Interviewer: The target is a LacI/GalR-like sensor domain-containing transcriptional regulator from Streptomycetaceae: MLVPTVGGYFDEVIAGARAAAATAGARLVLGIAAYEARDDRAQVDRLLESGVDGLLLTPNWQPGDPPHHPGDHHWLAELPVPAVLVERKADPGSRAAELDAVGSDHRHGVLLALRHLAELGHRSVLLAARADTWTAHQVRTGYAEAAPLLGLDARPAIDMHRPGAPLTGSDPDWVAQQIAEATAQGVRAVLVHNDQDAIQLPPLLRTRGLRVPEDVALISYDDVFAALAAPPLTAVAPPKKAVGATALEILLRRLDGGSALPAHHVELLPTLKVRTSCGGDGTA

The starting design is a 67-residue minibinder: SDDFKLDDSITLEMALNFAKSQLKAAKKVPEFRELAKEAMEIIKDIKTAEELVKYMKKYFKRVGKLM

Predicted structure:
């Protein structure tokens, strides 16, 4: 199994895949690509040299629509063993789009968050998001789709990086300032992708005289540590373990069924974990 | 929070990344600065994710009393 990193979101995906592998009597070998596309290829080559029968892959793809780097997809179509894409969807018309794929429906996850805030009476909701990941692109697309569907005022997303800084950067203090400026204009709700950045915002907003949820309703994304934060964060919860388990099960079916088996494209729906950071339904 | 439960998939590295991010932000808040400095020193000696999460729960209860 190839993942972009450990010590974060993908550890639950790995755990789900390991649990399914243990149930099936299969052995899982892990590779780590460190969020660089050329490291993806080198790690897959090492996994193939170890004699694996199949691959679970989360490629480090560049954000964009359409694909900016066709080479990032080309080698996936030429693998000598079956592969399942995990938490990644190949671009339509690419040969990698013909692989089995399992992931979270992040667009639905955004809809859940925005709908909850709309039901609480918000007319406008901020998005603060990463600019450097595939998932962040899905969250941004989901926001653009869900806001008009719910009759919310769409706004330009707040980037996690400061203007002129690297796209891979994160400046939560800058993001807190952008939220504070929008709150002065009457916008009192924000969706933040992801948890790692969102957990930093309540104390930084407090330095600007703003309290969560009393002055700003905040929803985070991923639900890794959102419950532990102060205040505990309402979070979109992707079904991370179920994604990993389903990906392994689909790989095992591909190994048994071969090329005659139709390709699977499976999206598992996130849930919303309501806590105290969004103001609740008025009963909290 | 009281509803946080440590899962087997949560590693020491995950918990350390979370704790360091929180404490870095908390150092910018005058009311939390000394508590966050203390916590940063204590987490250096913690060897398991379980111990770190237990400590961070206590830390957040103390922060909640200052809020």
């Amino acid at each position: 199994m190839l993942v972009p990193t450990v010590g974060g979101y993908f550890d639950e995906v790995i755990a789900g895949a390991r649990a399914a592998a243990a149930t099936a009597g299969a052995r899982l070998v892990l590779g780590i690509a460190a969020y660089e596309a050329r490291d993806d290829r080198a790690q897959v080559d090492r996994l193939l040299e170890s004699g694996v029968d199949g691959l679970l892959l989360t490629p480090n793809w560049q954000p964009g629509d359409p694909p900016h780097h066709p080479g990032d997809h080309h080698w996936l179509a030429e693998l000598p063993v079956p592969a399942v894409l995990v938490e990644r969807k190949a671009d339509p018309g690419s040969r990698a789009a013909e692989l089995d794929a399992v992931g979270s429906d992040h667009r639905h996850g955004v809809l859940l968050a925005l709908r909850h805030l709309a039901e609480l009476g918000h007319r406008s909701v901020l998005l603060a998001a990463r600019a450097d990941t595939w998932t962040a692109h899905q969250v941004r697309t989901g926001y653009a789709e869900a806001a008009p569907l719910l009759g919310l005022d769409a706004r330009p997303a707040i980037d996690m990086h400061r203007p002129g800084a690297p796209l891979t950067g994160s400046d939560p203090d800058w993001v807190a300032q952008q939220i504070a400026e929008a709150t002065a204009q009457g916008v009192r709700a924000v969706l933040v992708h992801n948890d790692q950045d969102a957990i930093q915002l309540p104390p930084l907003l407090r330095t600007r005289g703003l309290r969560v949820p009393e002055d700003v309703a905040l929803i985070s994304y991923d639900d890794v540590f959102a419950a532990l934060a102060a205040p505990p964060l309402t979070a979109v919860a992707p079904p991370k373990k179920a994604v990993g388990a389903t990906a392994l099960e689909i790989l095992l079916r591909r190994l048994d069924g071969g090329s005659a088996l139709p390709a699977h494209h499976v999206e598992l729906l996130p849930t919303l974990k309501v806590r105290t950071s969004c103001g609740g339904d008025g009963t909290a | 929070s009281d509803d946080f439960k440590l899962d087997d998939s949560i590693t020491l590295e995950m918990a350390l990344n979370f704790a360091k991010s929180q404490l870095k932000a908390a150092k910018k808040v005058p009311e939390f600065r000394e508590l966050a400095k203390e916590a940063m020193e204590i987490i250096k000696d913690i060897k398991t994710a379980e111990e770190l999460v237990k400590y961070m729960k206590k830390y957040f209860k103390r922060v909640g009393k200052l809020m």

Where do they meet?

Designer: Binder Phe4, Phe18 and Phe60 gather around a hydrophobic target loop running from Phe225 to Ala230. The binder's first helix also lies along a target helix bearing Ile199, Pro203 and Arg206, while binder Asp3 and Asp7 form salt bridges with target Arg275 and Lys241. All structures and outcomes here are computed, not measured.

Interviewer: Each design mutates the best binder so far, which we call the reference. What does Phe4→Val do?

Designer: Phe4, in the binder's opening loop, rests on target Phe225, Ala227 and Leu228. The design ranks worse, with no reliable placement on the target. Valine is probably too short to cover that patch.

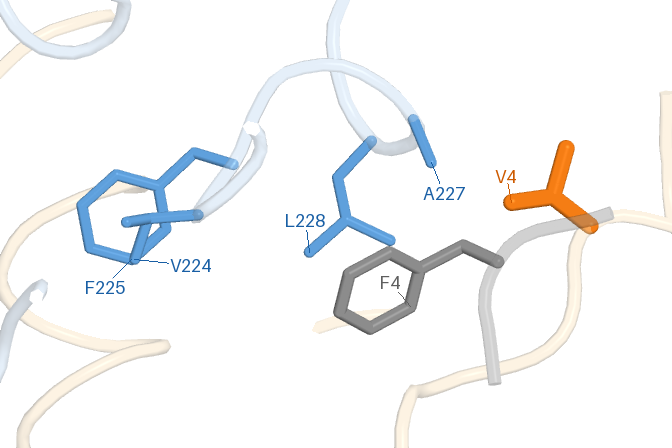
Phe4→Val near target Phe225, Ala227 and Leu228, with the old side chain gray, the new one orange and target residues blue. Dashes in these pictures mark polar contacts in a single prediction; some don't hold up in repeat predictions, and the text doesn't count them.

Interviewer: And Lys28→Tyr?

Designer: Lys28, in helix 1, lies against target Leu204. The predicted effect is negative, and the binding mode becomes uncertain. A rigid ring may fit here less easily than a flexible lysine.

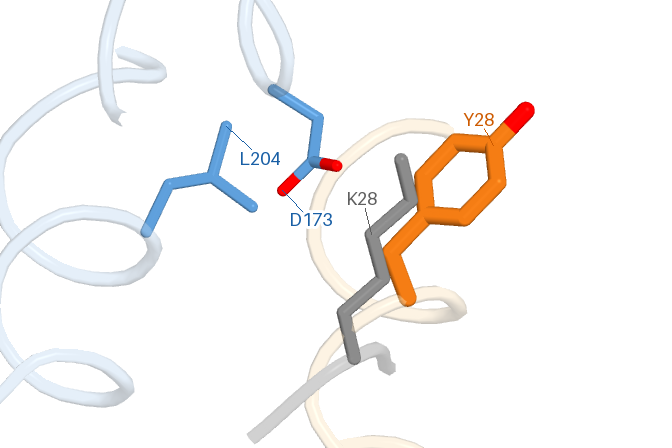
Lys28→Tyr near target Asp173 and Leu204.

Interviewer: What about Met56→Ser?

Designer: Met56, in helix 3, has no consistent contact with the target. The mutation is computed to be strongly unfavorable, leaving no trustworthy pose. Contacts don't explain this, though a small polar residue might weaken the binder's own packing.

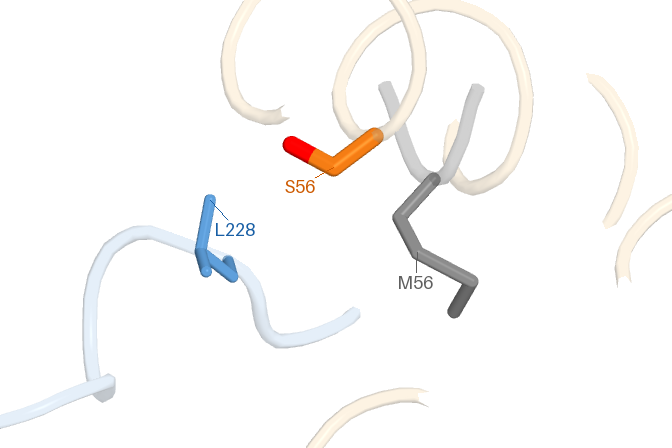
Met56→Ser near target Leu228.

Interviewer: How does Glu13→Gln fare?

Designer: Glu13, in helix 1, only grazes target Val6 and Gly7. The design is inferior by the score and cannot be placed with confidence. The charge may matter, but such faint contacts don't show why.

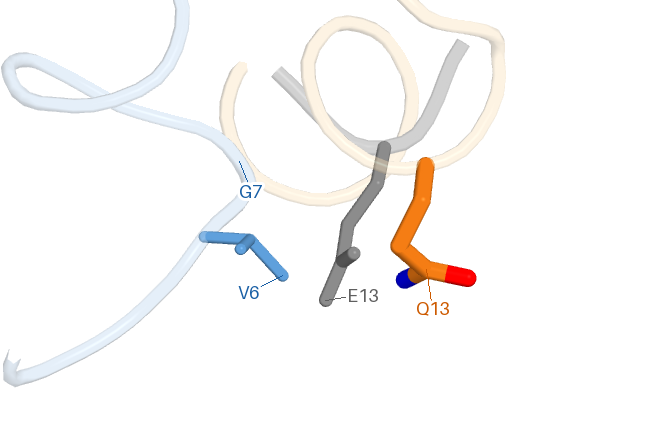
Glu13→Gln near target Val6 and Gly7.

Interviewer: What happens with Gln22→Tyr?

Designer: Gln22, in helix 1, touches target Ile199 and hydrogen-bonds to its backbone. This design ranks far better and becomes the reference. Tyrosine gives up the hydrogen bond but covers both target Ile199 and Pro203, and binder Ala15 now meets target Phe225. A broad ring probably suits this nonpolar stretch better than an amide.

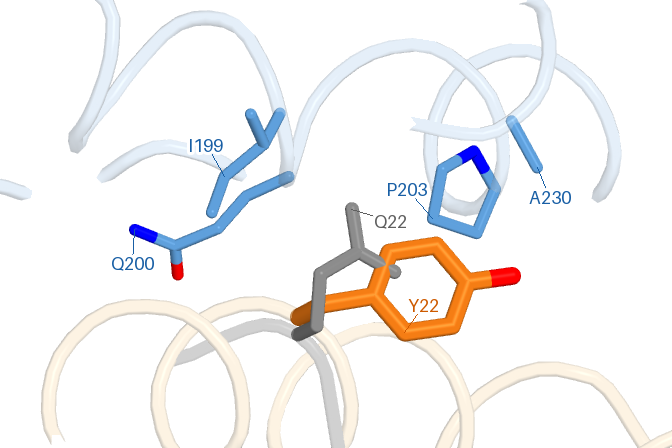
Gln22→Tyr near target Ile199, Gln200 and Pro203.

Interviewer: With Tyr22 in place, what does Phe32→Tyr do?

Designer: Phe32, in helix 2, leans on target Arg206. The predicted effect is neutral, so the reference stands. Tyrosine keeps the contact and adds a hydrogen bond to that arginine, which may merely replace one made with water.

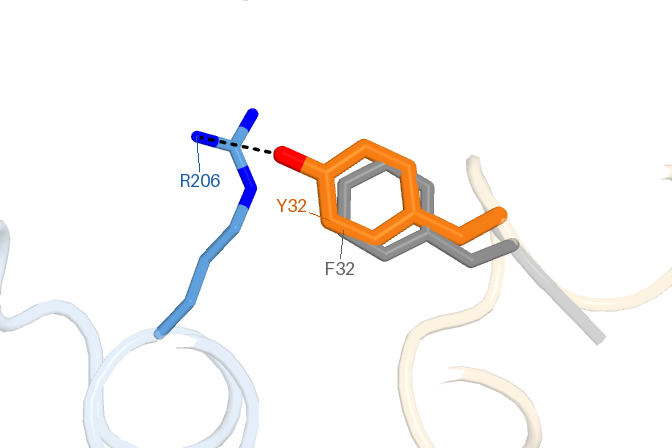
Phe32→Tyr beside target Arg206.

Interviewer: And Phe18→Arg?

Designer: Phe18, in helix 1, sits against target Ile199 and Phe225. The mutation is expected to hurt badly, and no dependable pose emerges. The likely cost is burying a charge between hydrophobic side chains.

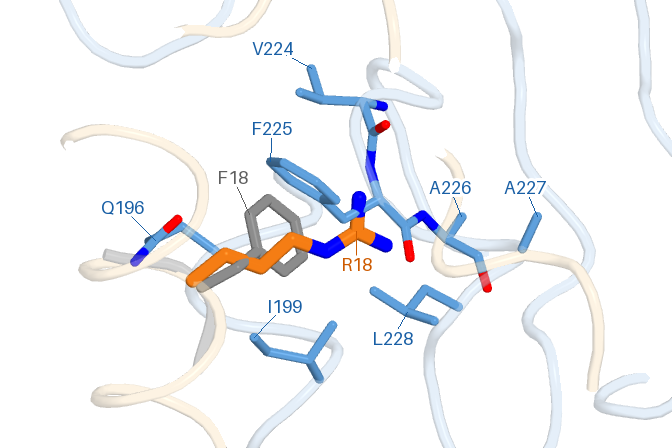
Phe18→Arg, laid onto the reference pose, near target Ile199, Phe225 and Leu228.

Interviewer: What about Phe4→Val together with Thr11→Asn?

Designer: Phe4 covers target Phe225, Ala227 and Leu228, while Thr11, also in a loop, just brushes target Asp11. The pair is far inferior by the score. Val4 misses target Phe225, and Asn11 skims target Gly7. Binder Val29 gains target Arg206, but binder Asp3, Ser9 and Ile10 lose their contacts with target Arg275, Glu12 and Phe225. The opening loop seems to loosen, though the blame can't be divided cleanly between the mutations.

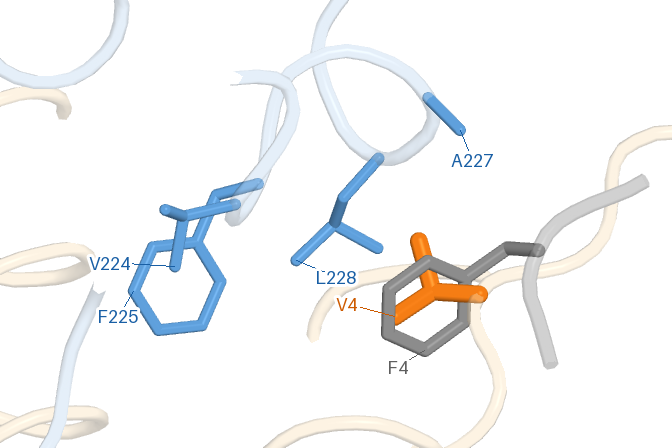
Phe4→Val, from the paired design, near target Phe225, Ala227 and Leu228.

Interviewer: How about Phe60→Met?

Designer: Phe60, in helix 3, spans target Leu228, Ala229 and Ala230. The design ranks about the same and isn't kept. Methionine retains only Ala230, and binder Val53 leaves target Leu228. However, binder Leu66 and Met67 gain backbone hydrogen bonds to target Arg206, and Met67 reaches target Pro202, which may compensate.

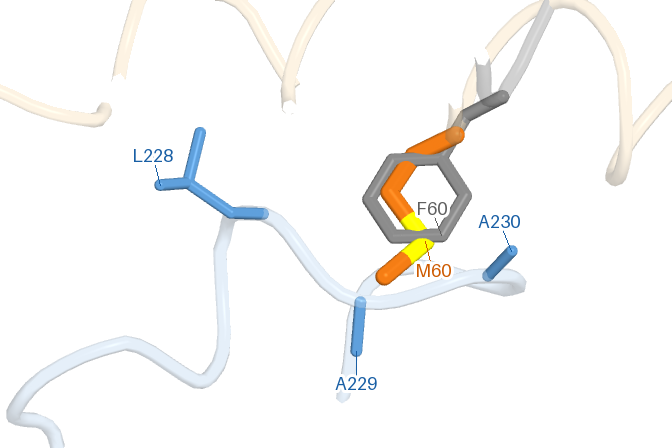
Phe60→Met near target Leu228, Ala229 and Ala230.

Interviewer: What does Phe4→Arg do?

Designer: It replaces the ring lying on target Phe225, Ala227 and Leu228. The predicted effect is strongly negative. Arginine touches target Pro232 instead, while binder Asp3, Phe32 and Val53 lose target Arg275, Arg206 and Leu228. Taken with valine, this suggests that the position needs both bulk and hydrophobicity.

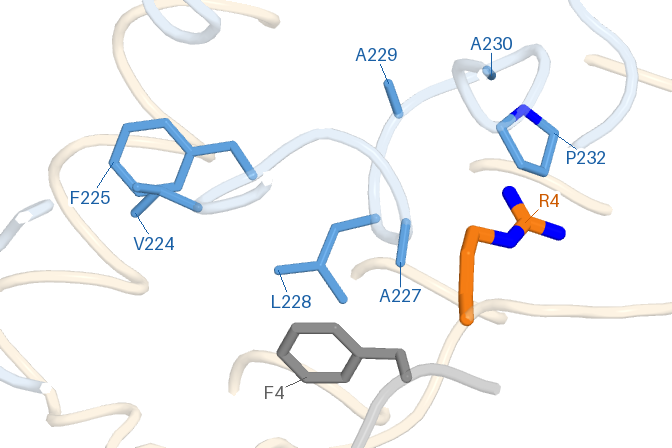
Phe4→Arg near target Phe225, Leu228 and Pro232.

Interviewer: And Phe18→Tyr combined with Phe32→Tyr?

Designer: Phe18 contacts target Ile199 and Phe225, and Phe32 contacts target Arg206. The design is superior by the score, so both mutations enter the reference. Tyr18 keeps its packing and hydrogen-bonds to the backbone of target Phe225, while Tyr32 trades packing for a hydrogen bond to Arg206. Binder Met56 and Met67 gain target Leu228 and Ala230, as binder Lys28 and Val29 lose target Leu204 and Thr207. Since Phe32→Tyr alone is neutral, the gain probably comes from Tyr18, though the two could cooperate.

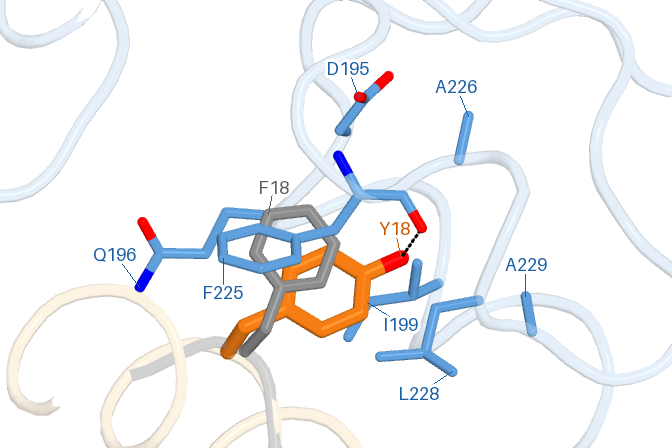
Phe18→Tyr near target Gln196, Ile199 and Phe225.

Interviewer: From that reference, what about Val29→Tyr together with Phe60→Lys?

Designer: Val29, in the loop after helix 1, touches target Pro203 and Arg206, and Phe60 lies across target Leu228, Ala229 and Ala230. The design ranks far worse, and its position on the target is left in doubt. Lysine would put a charge on a nonpolar patch, and tyrosine might crowd the target helix. Either or both could be responsible.

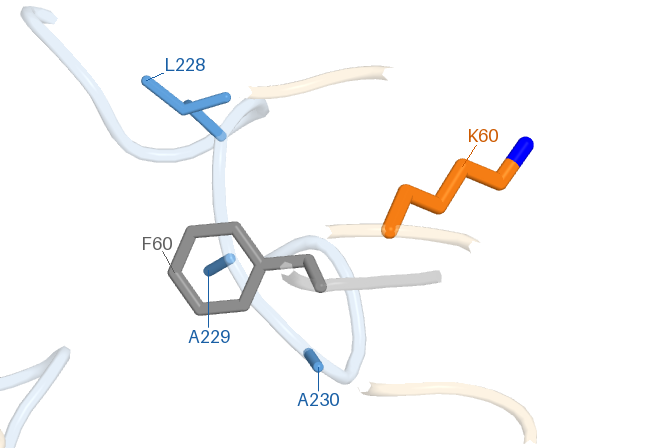
Phe60→Lys, from the paired design laid onto the reference pose, near target Leu228, Ala229 and Ala230.

Interviewer: How does Lys54→Glu fare?

Designer: Lys54, in helix 3, makes no lasting contact with the target. The charge reversal is computed to be neutral and isn't adopted. Glutamate also stays clear of the target, which probably explains the indifference. The salt bridge from binder Asp3 to target Arg275 disappears at no evident cost.

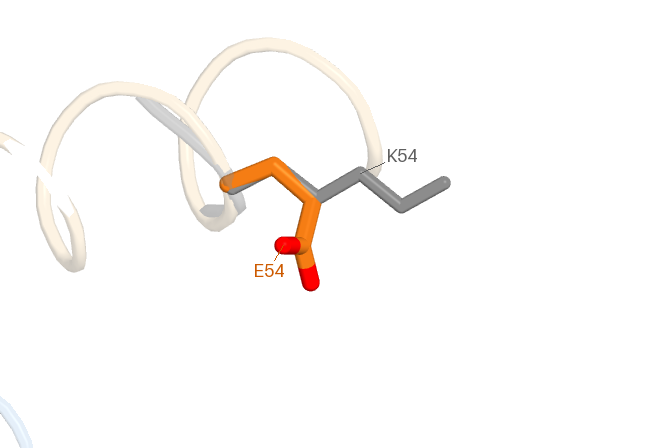
Lys54→Glu, with no target residue near enough to be drawn.

Interviewer: And Met14→Asn?

Designer: Met14, in helix 1, nestles against target Gly7, Gly8, Asp11 and Phe225. The design is about equal by the score, so methionine stays. Asparagine still touches Gly7 and Phe225 and adds a hydrogen bond to the backbone of Gly7. Binder Ala25 gains target Pro203, while binder Asp3 loses its salt bridge. The new hydrogen bond may offset the smaller packing surface.

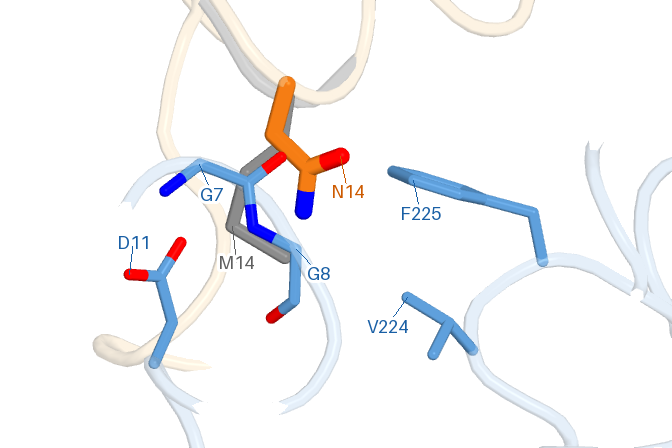
Met14→Asn near target Gly7, Gly8, Asp11 and Phe225.

Interviewer: What happens with Tyr18→Val?

Designer: Tyr18 rests on target Ile199 and Phe225 and hydrogen-bonds to the latter's backbone. The mutation is expected to hurt. Valine still touches both and also meets target Gln196, but the hydrogen bond is gone. Binder Asp3, Phe4 and Ser9 also lose target Arg275, Phe225 and Glu12. Being nonpolar seems insufficient here, and the ring's reach and its hydroxyl probably both count.

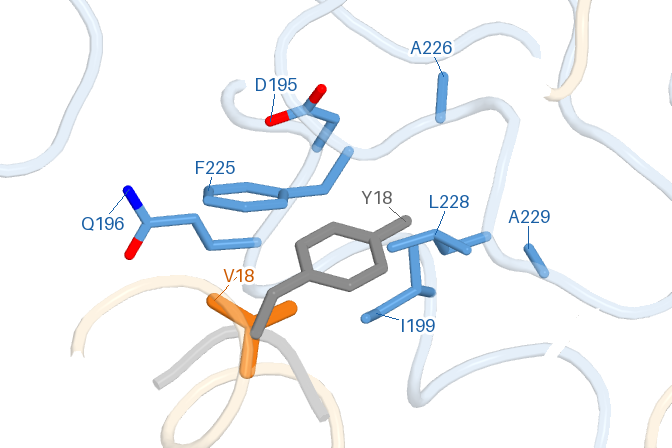
Tyr18→Val near target Gln196, Ile199 and Phe225.

Interviewer: What does Phe60→Leu do?

Designer: It replaces the ring covering target Leu228, Ala229 and Ala230. The predicted effect is negligible, and the reference keeps phenylalanine. Leucine holds on to Leu228 and Ala229. Binder Ala25 and Lys28 gain target Pro203 and Leu204, while binder Met56 leaves target Leu228. Together with methionine, this suggests that a sizeable hydrophobic side chain is enough, aromatic or not.

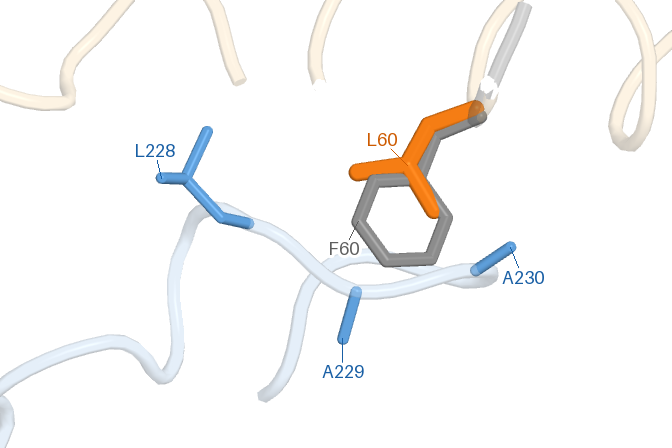
Phe60→Leu near target Leu228, Ala229 and Ala230.

Interviewer: How about Ala15→Ile?

Designer: Ala15, in helix 1, touches target Phe225. The mutation is expected neither to help nor to hurt, and isn't carried forward. Isoleucine meets the same residue and no others, so the extra bulk seems to be accommodated without adding anything useful.

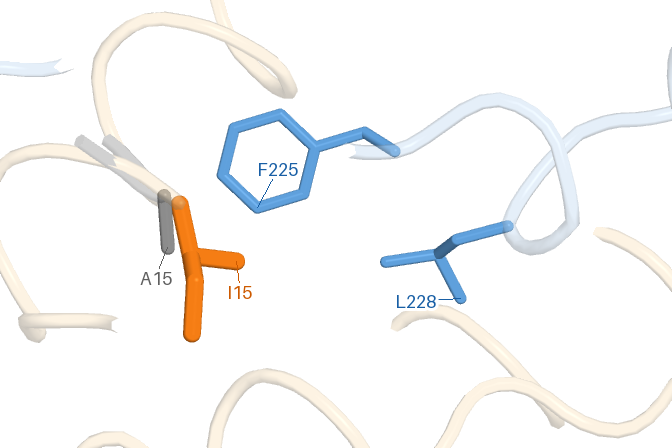
Ala15→Ile near target Phe225 and Leu228.

Interviewer: Which design is best overall?

Designer: The one carrying Phe18→Tyr, Gln22→Tyr and Phe32→Tyr. It ranks far better than the start, and its interface is predicted with confidence. Its sequence is: SDDFKLDDSITLEMALNYAKSYLKAAKKVPEYRELAKEAMEIIKDIKTAEELVKYMKKYFKRVGKLM

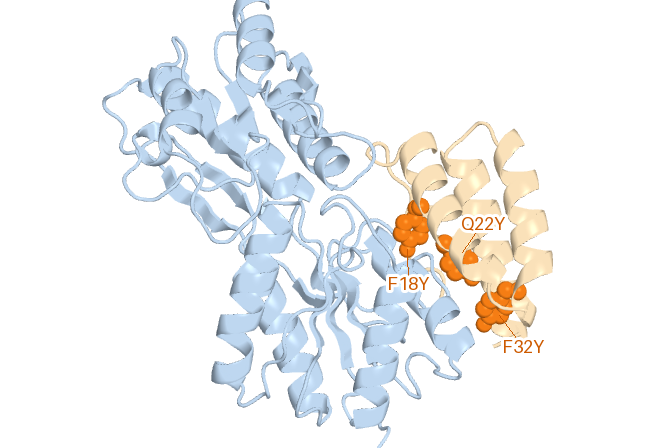
The whole final complex, with the target pale blue, the binder pale orange and the side chains of binder Tyr18, Tyr22 and Tyr32 as orange spheres.

Interviewer: So what does this target want from a binder?

Designer: The predictions favor aromatic side chains over its nonpolar surface. Binder Phe4 covers target Phe225, Ala227 and Leu228. Binder Tyr18 packs against target Ile199 and Phe225 with a hydrogen bond to the backbone, and binder Tyr22 spans target Ile199 and Pro203.

Other binder positions are more forgiving. Position 60 accepts phenylalanine, leucine or methionine, and position 32 takes phenylalanine or tyrosine beside target Arg206. Asparagine at 14, isoleucine at 15 and glutamate at 54 make little difference, and the Asp3 salt bridge appears dispensable.

The predictions also favor keeping binder Glu13, Lys28 and especially Met56, despite their modest contacts, and avoiding the combination of Tyr29 with Lys60. At positions 4 and 18, they disfavor shrinking the ring to valine, and disfavor replacing it with a charged arginine even more.